The target is the putative small heat shock protein C4 from the TACK group.

Target sequence: MMILKINWIDDDFLHLPILQFGDDLEQKILSPLSYIREHESKWVLEFDLPLVEKKDIAVSIDSNETLVVEAKLKEVYTDSKGGRQYQFEYFKKSLPIPKNVDVEEISARFSDGRLTITMPKSFQGNPINIE

Starting nanobody, numbered sequentially along the chain: EVQLVESGGGLVQPGGSLTLSCAASGFTFSEYQFAWYRQAPGKKRELVAGITKGGITGYMDSVKGRFTISRDNAKNSVYLQMNSLRAEDTAVYYCATKRPINENSDVEIPKPLWGQGTLVTVSS

Folding the sequences together gives this model.
């Protein structure tokens, strides 16, 4: 019996999506119902994630400033038509983060089947090129 | 400012030893796991060693028995002791962690944090 030393460092220690299906491109990847709203000082994103528990939600930001939302449903479904079998149903959606967001202040809250991501705006000036 | 700063790299002869240091600032060091990565020219970055917040360590096969990762929570630092160095250990070594960007967030949003790297050259 071997204690796997790499278990203390997960496979995605650096930011990587945690929900992947290998070569099954026919697998249903559900895009959650979502809404993006711009306010004067922030952006608010909402995702409907029914049948999802908070512990099974992964929200991450990659090096290209892309927000990735992934979630597993509580229940595993078998497709009754065609005899298909898969062990999980999941949600996935990727969105670019708007310009002028204070990334260090992005927050996420999950309540009543809805994930809310708040992205406060930051102020930044660009140099004006005058020639 | 939240940052990781590596030091201790340099030129060393084969069979020699170096100690790399990674100083962390701007966050609660003791709550995070850390890893050393390396990238040689023309190669993919690879995980070398890691240490959990509880001090459990792990190593890639080619460095087991030669390298030792450690942490000192009082000094907010992670170390990599490299012994019996070989030419193939030549690389830029990076310290890394993953930390939540907003500790008040109900759902964690992890973001990788890297140091700038320190060069280790093993050459006769």
């Amino acid at each position: 019996m071997m204690i796997l030393k790499i278990n203390w460092i997960d496979d995605d220690f650096l930011h990587l999506p945690i929900l992947q299906f290998g070569d099954d491109l026919e697998q249903k990847i559900l895009s959650p119902l979502s809404y993006i709203r711009e306010h004067e000082s922030k952006w608010v994103l909402e995702f409907d994630l029914p049948l999802v528990e908070k512990k099974d939600i992964a929200v991450s930001i990659d090096s290209n400033e892309t927000l990735v939302v992934e979630a597993k449903l509580k229940e595993v479904y078998t497709d009754s038509k065609g005899g298909r079998q898969y062990q999980f149903e999941y949600f996935k959606k990727s969105l670019p983060i708007p310009k002028n967001v204070d990334v260090e202040e992005i927050s996420a809250r999950f309540s009543d089947g809805r994930l809310t991501i708040t992205m406060p705006k930051s102020f930044q000036g660009n140099p004006i090129n005058i020639e | 400012e939240v940052q990781l700063v590596e030091s201790g790299g340099g030129l060393v002869q084969p069979g020699g030893s170096l100690t790399l240091s990674c100083a962390a600032s701007g966050f609660t060091f003791s709550e995070y796991q850390f890893a050393w990565y390396r990238q040689a020219p023309g190669k993919k970055r690879e995980l070398v060693a890691g240490i959990t917040k509880g001090g459990i360590t792990g190593y890639m096969d080619s460095v087991k028995g030669r390298f030792t990762i450690s942490r000192d929570n009082a000094k907010n630092s992670v170390y990599l002791q490299m012994n019996s160095l070989r030419a193939e250990d030549t690389a830029v070594y990076y310290c890394a962690t993953k930390r939540p960007i907003n500790e008040n967030s109900d759902v964690e949003i992890p973001k990788p944090l890297w140091g700038q790297g320190t060069l280790v050259t093993v050459s006769s």

All structures and binding outcomes here are computed predictions, not measurements.

Does a mutant with Asn102 to Gln, Asp106 to Lys and Glu108 to Val retain, exceed or fall short of the starting design's binding? In CDR3, Asn102 hydrogen-bonds to the target's backbone, Asp106 forms a salt bridge with target Lys54, and Glu108 grazes target Val59.

It is predicted to fall short, with no reliable placement on the target. Lys106 may repel target Lys54, though the substitutions cannot be judged separately.

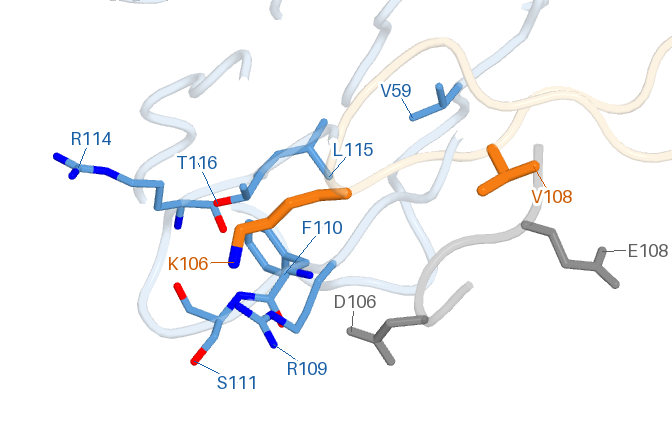
Asp106 to Lys and Glu108 to Val on the earlier pose near target Val59 and Arg109, with old side chains gray, new ones orange and target residues blue. Throughout, dashed lines are the polar contacts of just the one model drawn; the discussion ignores those that don't recur across predictions.

Would Gly50 to Tyr, Thr52 to Met and Gly58 to Met help or hurt? All three CDR2 residues brush target Trp8.

They hurt predicted binding, and the mutant's position is uncertain. Such light contacts do not explain why.

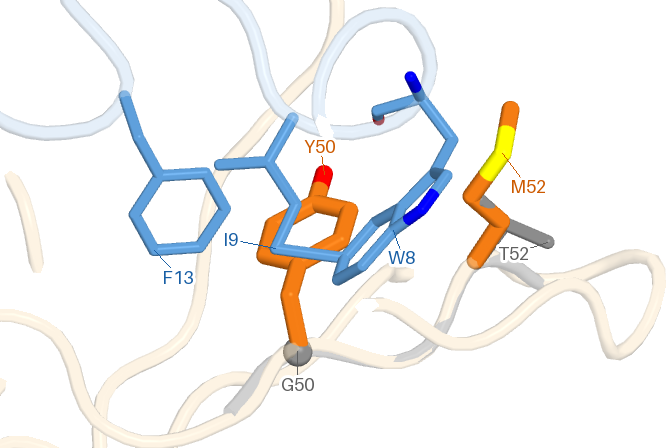
Thr52 to Met and Gly50 to Tyr on the earlier pose, near target Trp8 and Phe13.

Would Asp106 to Glu alone be a gain or a loss? Besides its salt bridge, Asp106 touches target Arg109 and bonds to the backbone of target Ala108 and Phe110.

A predicted loss, with no convincing complex. The charge is unchanged, so the extra length may fit poorly in this version of the loop.

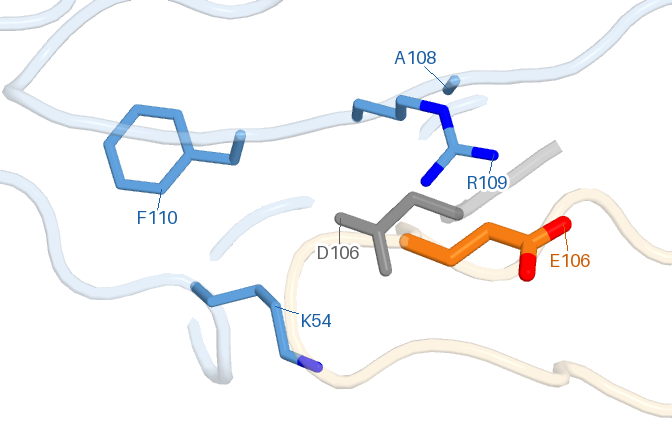
Asp106 to Glu beside target Lys54, Arg109 and Phe110.

With Gln33 to Tyr, Thr57 to Met and Ile109 to Leu, would the nanobody lose grip? Gln33 in CDR1 skims target Trp8 and Ile9, Thr57 in CDR2 has no lasting contact, and Ile109 in CDR3 nestles against target Val59, Ile61 and Ile106.

Yes, its modelled grip loosens, and no dependable arrangement emerges. Leucine's different branching may suit that hydrophobic patch less well, but the other substitutions could also be responsible.

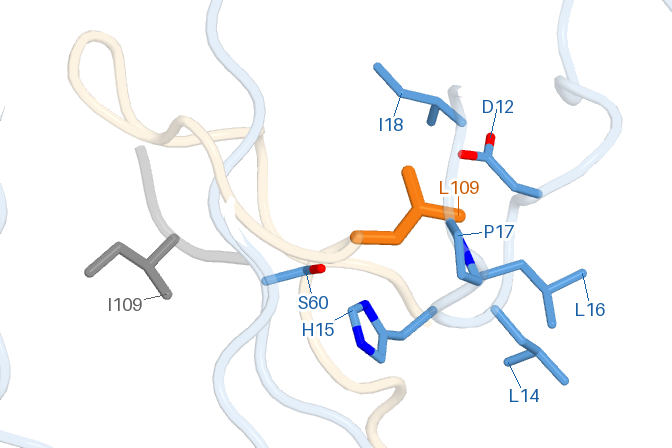
Ile109 to Leu on the earlier pose, with target Leu14, Leu16 and Ser60.

Is complex formation favoured or disfavoured by Gln33 to Glu, Thr52 to Met and Asp106 to Phe? The first two residues lightly touch target Trp8, while Asp106 pairs with target Lys54.

Disfavoured, according to the prediction, which leaves the new contacts unresolved. Phenylalanine cannot form the salt bridge, which plausibly contributes.

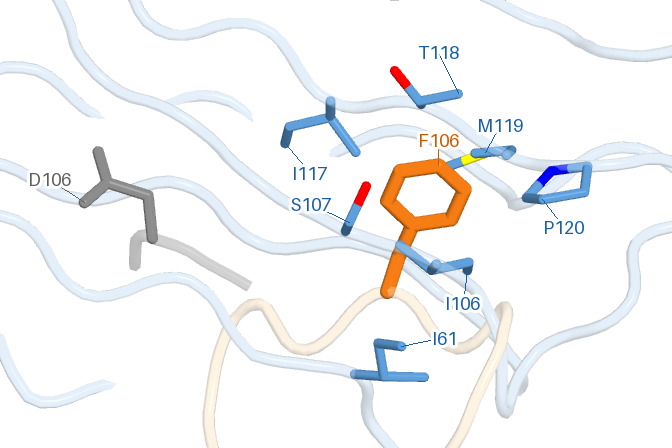
Asp106 to Phe on the earlier pose, with target Ile61, Ile106 and Met119.

Do Gly58 to Tyr, Lys98 to Ile and Asn102 to Tyr tend to improve or spoil binding? Gly58 grazes target Trp8, Lys98 in CDR3 rests on target Leu14, and Asn102 bonds to the backbone of target Glu105 and Ile106.

They tend to spoil predicted binding, so the starting design stays. The mutant cannot be placed reliably, perhaps partly because Asn102's small hydrogen-bonding amide is gone.

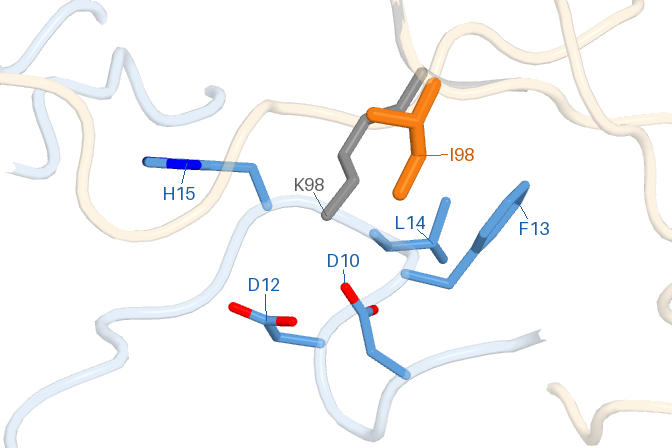
Lys98 to Ile on the earlier pose, near target Phe13, Leu14 and His15.

Does a mutant with Ile101 to Val, Asp106 to Glu and Pro110 to Trp match, exceed or fall short of the starting design? In CDR3, Ile101 lies against target Glu104 and Ile106, Asp106 pairs with target Lys54, and Pro110 hardly reaches the target strand from Val59 to Ile61.

It far exceeds it in predicted binding and becomes the best design so far. The nanobody shifts, and Trp110 forms backbone hydrogen bonds with target Val59 and Ile61 while touching target His15 and Ser60. Glu106 keeps the salt bridge, Val101 still meets target Glu104, and Gln33 gains a bond to target Asp12's backbone.

Proline lacks a backbone NH, so replacing it probably lets the loop pair with the strand. That substitution is not tested alone, but Glu106, unfavourable by itself, is an unlikely sole cause.

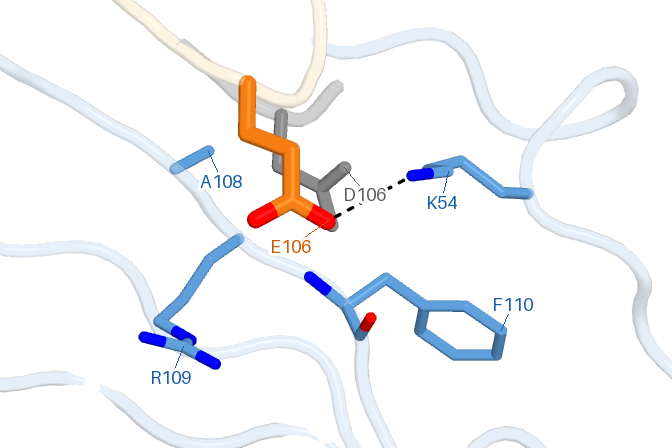
Asp106 to Glu with target Lys54, Ala108, Arg109 and Phe110.

Would Gly50 to Val, Ile51 to Tyr and Ser105 to Tyr help or hurt this design? The two CDR2 residues brush target Phe13, while Ser105 in CDR3 touches target Ser107 and bonds to target Ala108's backbone.

They hurt, by prediction. Val50 reaches target Trp8, but Tyr51 finds no steady partner, Tyr105 loses the hydrogen bond, and Glu106 loses its salt bridge. A bulky ring at 105 may unseat this stretch of the loop.

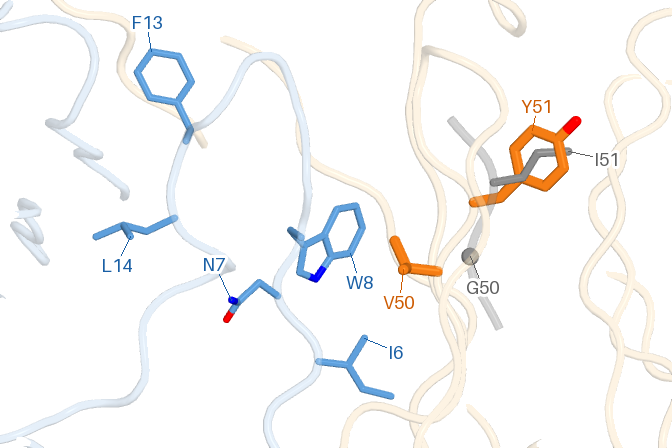
Gly50 to Val and Ile51 to Tyr near target Trp8 and Phe13.

Would Gln33 to Ala, Gly58 to Ile and Lys98 to Glu be a gain or a loss? Gln33 now contacts target Asp12 and Phe13, Gly58 has no stable contact, and Lys98 skims target Leu16.

Neither one: predicted binding is about the same, and the substitutions are not kept. Glu98 bonds to the backbone of target His15 and Leu16, Ala33 trades the glutamine's contacts for target Leu14, and Ile58 stays unengaged. Gains and losses may cancel.

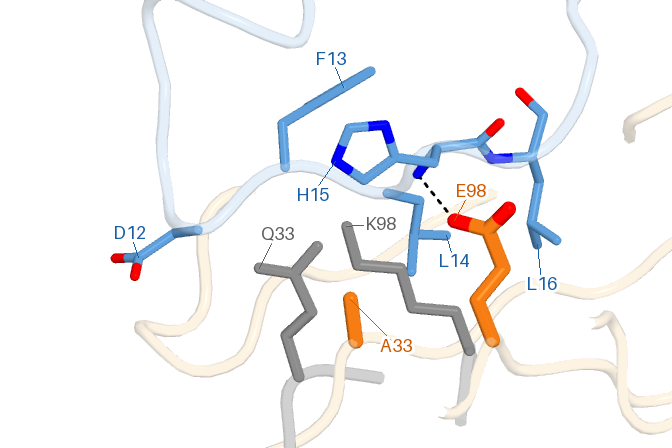
Lys98 to Glu and Gln33 to Ala along target Asp12 through Leu16.

With Val107 to Ile, Ile109 to Val and Pro112 to Glu, all in CDR3, would the grip loosen? Val107's neighbours include target Lys54, Ile57 and Leu115, Ile109 sits on the hydrophobic patch, and Pro112 just reaches target Ile61.

No, the predicted grip tightens, and all three carry forward. Glu112 pairs backbone to backbone with target Ile61, touches target Asp62 and bonds to target Ser63's backbone. Ile107 exchanges target Leu115 for Phe110, Val109 stays on the patch, and Lys111 gains target Val103. Removing another proline plausibly extends the strand pairing, although its share is not isolated.

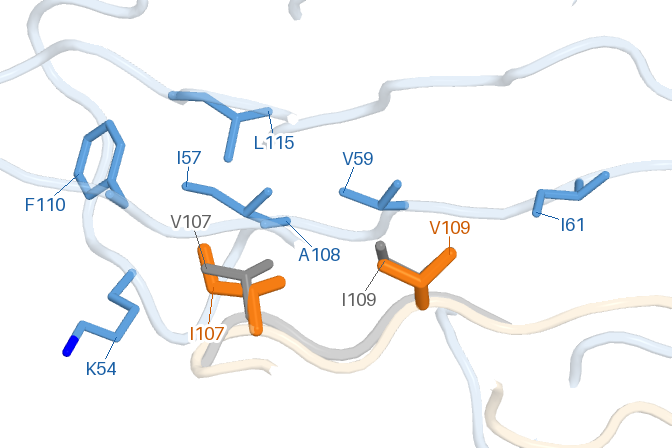
Val107 to Ile and Ile109 to Val among target Ile57, Val59, Ile61 and Phe110.

Is complex formation favoured or disfavoured by Val101 to Lys? The valine leans on target Glu104.

Disfavoured, as modelled. Lys101 gains a salt bridge with that glutamate, but the nanobody shifts, breaking Asn102's backbone bond to the same residue and parting Lys111 from target Val103. The new charge pair apparently does not repay those losses.

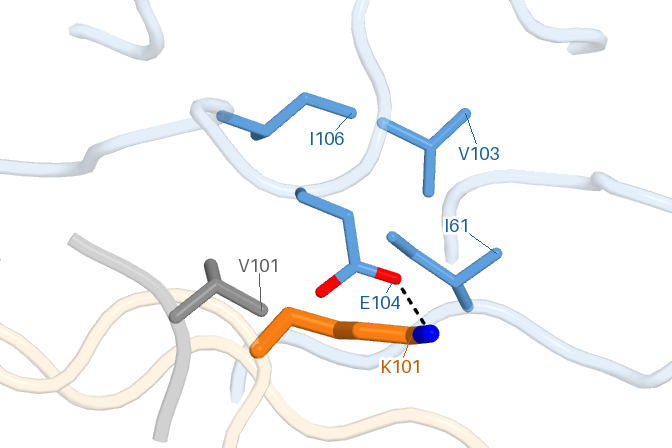
Val101 to Lys near target Val103, Glu104 and Ile106.

Does Trp110 to Leu tend to improve or spoil binding? In the best design so far, Trp110 holds target Val59 and Ile61 through backbone hydrogen bonds.

It tends to improve predicted binding, and is kept. Both bonds survive, while Lys98 gains target Ser60 and Ile107 leaves target Ile57. The backbone seems to do the main work here, and a smaller side chain may let its neighbours settle.

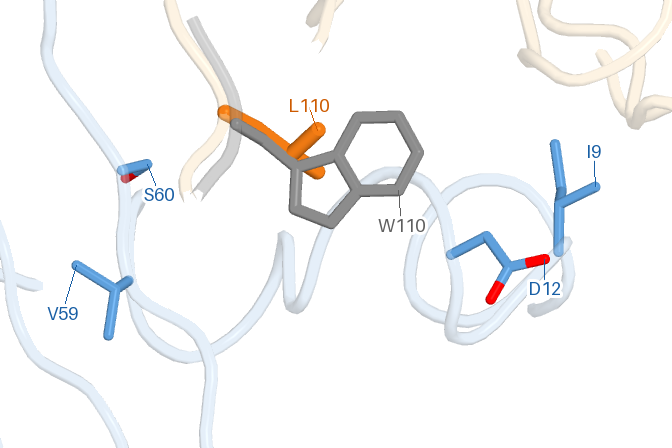
Trp110 to Leu beside target Val59 and Ser60.

Does a mutant with Arg99 to Gly, Lys111 to Asn and Glu112 to Lys match, exceed or fall short of the best design so far? In CDR3, Arg99 forms a salt bridge with target Glu104, Lys111 lies against target Ile61 and Val103, and Glu112 engages target Ile61 through Ser63.

Its computed binding falls short. The salt bridge disappears, Asn111 keeps only target Ile61, and Lys112 leaves the strand for target Leu14. Any of these losses could matter.

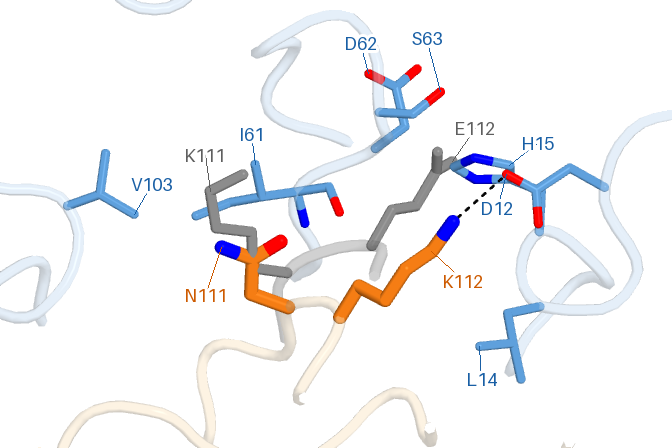
Glu112 to Lys and Lys111 to Asn with target Leu14, Ile61 and Val103.

Would Lys98 to Glu alone help or hurt? The lysine now rests against target Leu14 and Ser60.

It is predicted to hurt. Glu98 keeps only target Leu14, without the backbone bonds it makes in the earlier triple mutant, so its effect seems to depend on its surroundings.

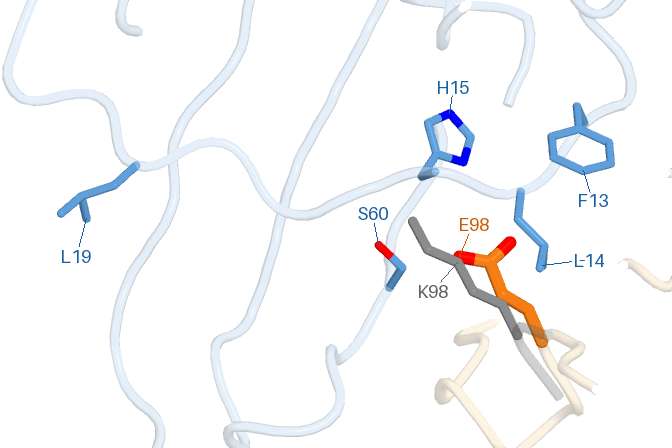
Lys98 to Glu near target Leu14, His15 and Ser60.

Would Tyr59 to Leu, Thr97 to Gly and Lys111 to Asp be a gain or a loss? Tyr59 in CDR2 and Thr97 in CDR3 have no persistent target contact, while Lys111 spans target Ile61 and Val103.

A large predicted loss, with no trustworthy placement. Aspartate lacks lysine's long hydrocarbon stem and may be repelled by nearby target acids, while the other substitutions could destabilise the loops.

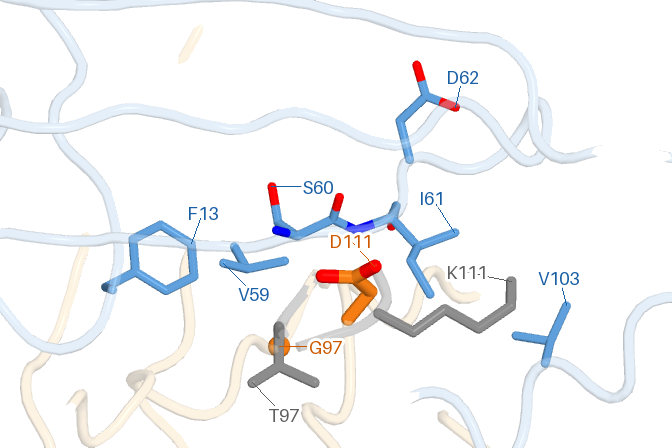
Lys111 to Asp and Thr97 to Gly on the earlier pose, with target Ile61, Asp62 and Val103.

Which design is best overall?

The one combining Ile101 to Val, Asp106 to Glu, Val107 to Ile, Ile109 to Val, Pro110 to Leu and Pro112 to Glu. It is predicted to bind far better than the start, with moderate confidence in its interface.

Its sequence: EVQLVESGGGLVQPGGSLTLSCAASGFTFSEYQFAWYRQAPGKKRELVAGITKGGITGYMDSVKGRFTISRDNAKNSVYLQMNSLRAEDTAVYYCATKRPVNENSEIEVLKELWGQGTLVTVSS

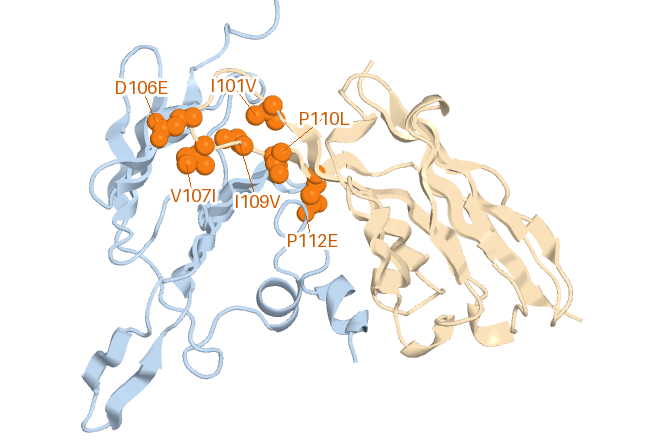
The final complex, with the target pale blue, the nanobody pale orange and changed side chains as orange spheres.

What does this target want from a binder?

The predictions favour a CDR3 whose backbone pairs with two target strands: nanobody positions 106 and 107 with target Ala108, and positions 110 and 112 with target Val59 and Ile61. Leu110 and Glu112 serve well in place of prolines. Branched hydrophobic residues at nanobody positions 107 and 109 cover the surface between those strands. Around them, small polar Asn102 and Ser105 bond to the target's backbone, Glu106 and Arg99 complement target Lys54 and Glu104, and Lys98 and Lys111 supply long side chains for packing.

In the later designs, the predictions disfavour lysine at nanobody position 101 and a lone change to glutamate at 98. Evidence from combined substitutions argues more tentatively against aromatic rings at 102, 105 or 106, a positive charge at 106 or 112, short polar residues at 111, and added bulk in CDR2.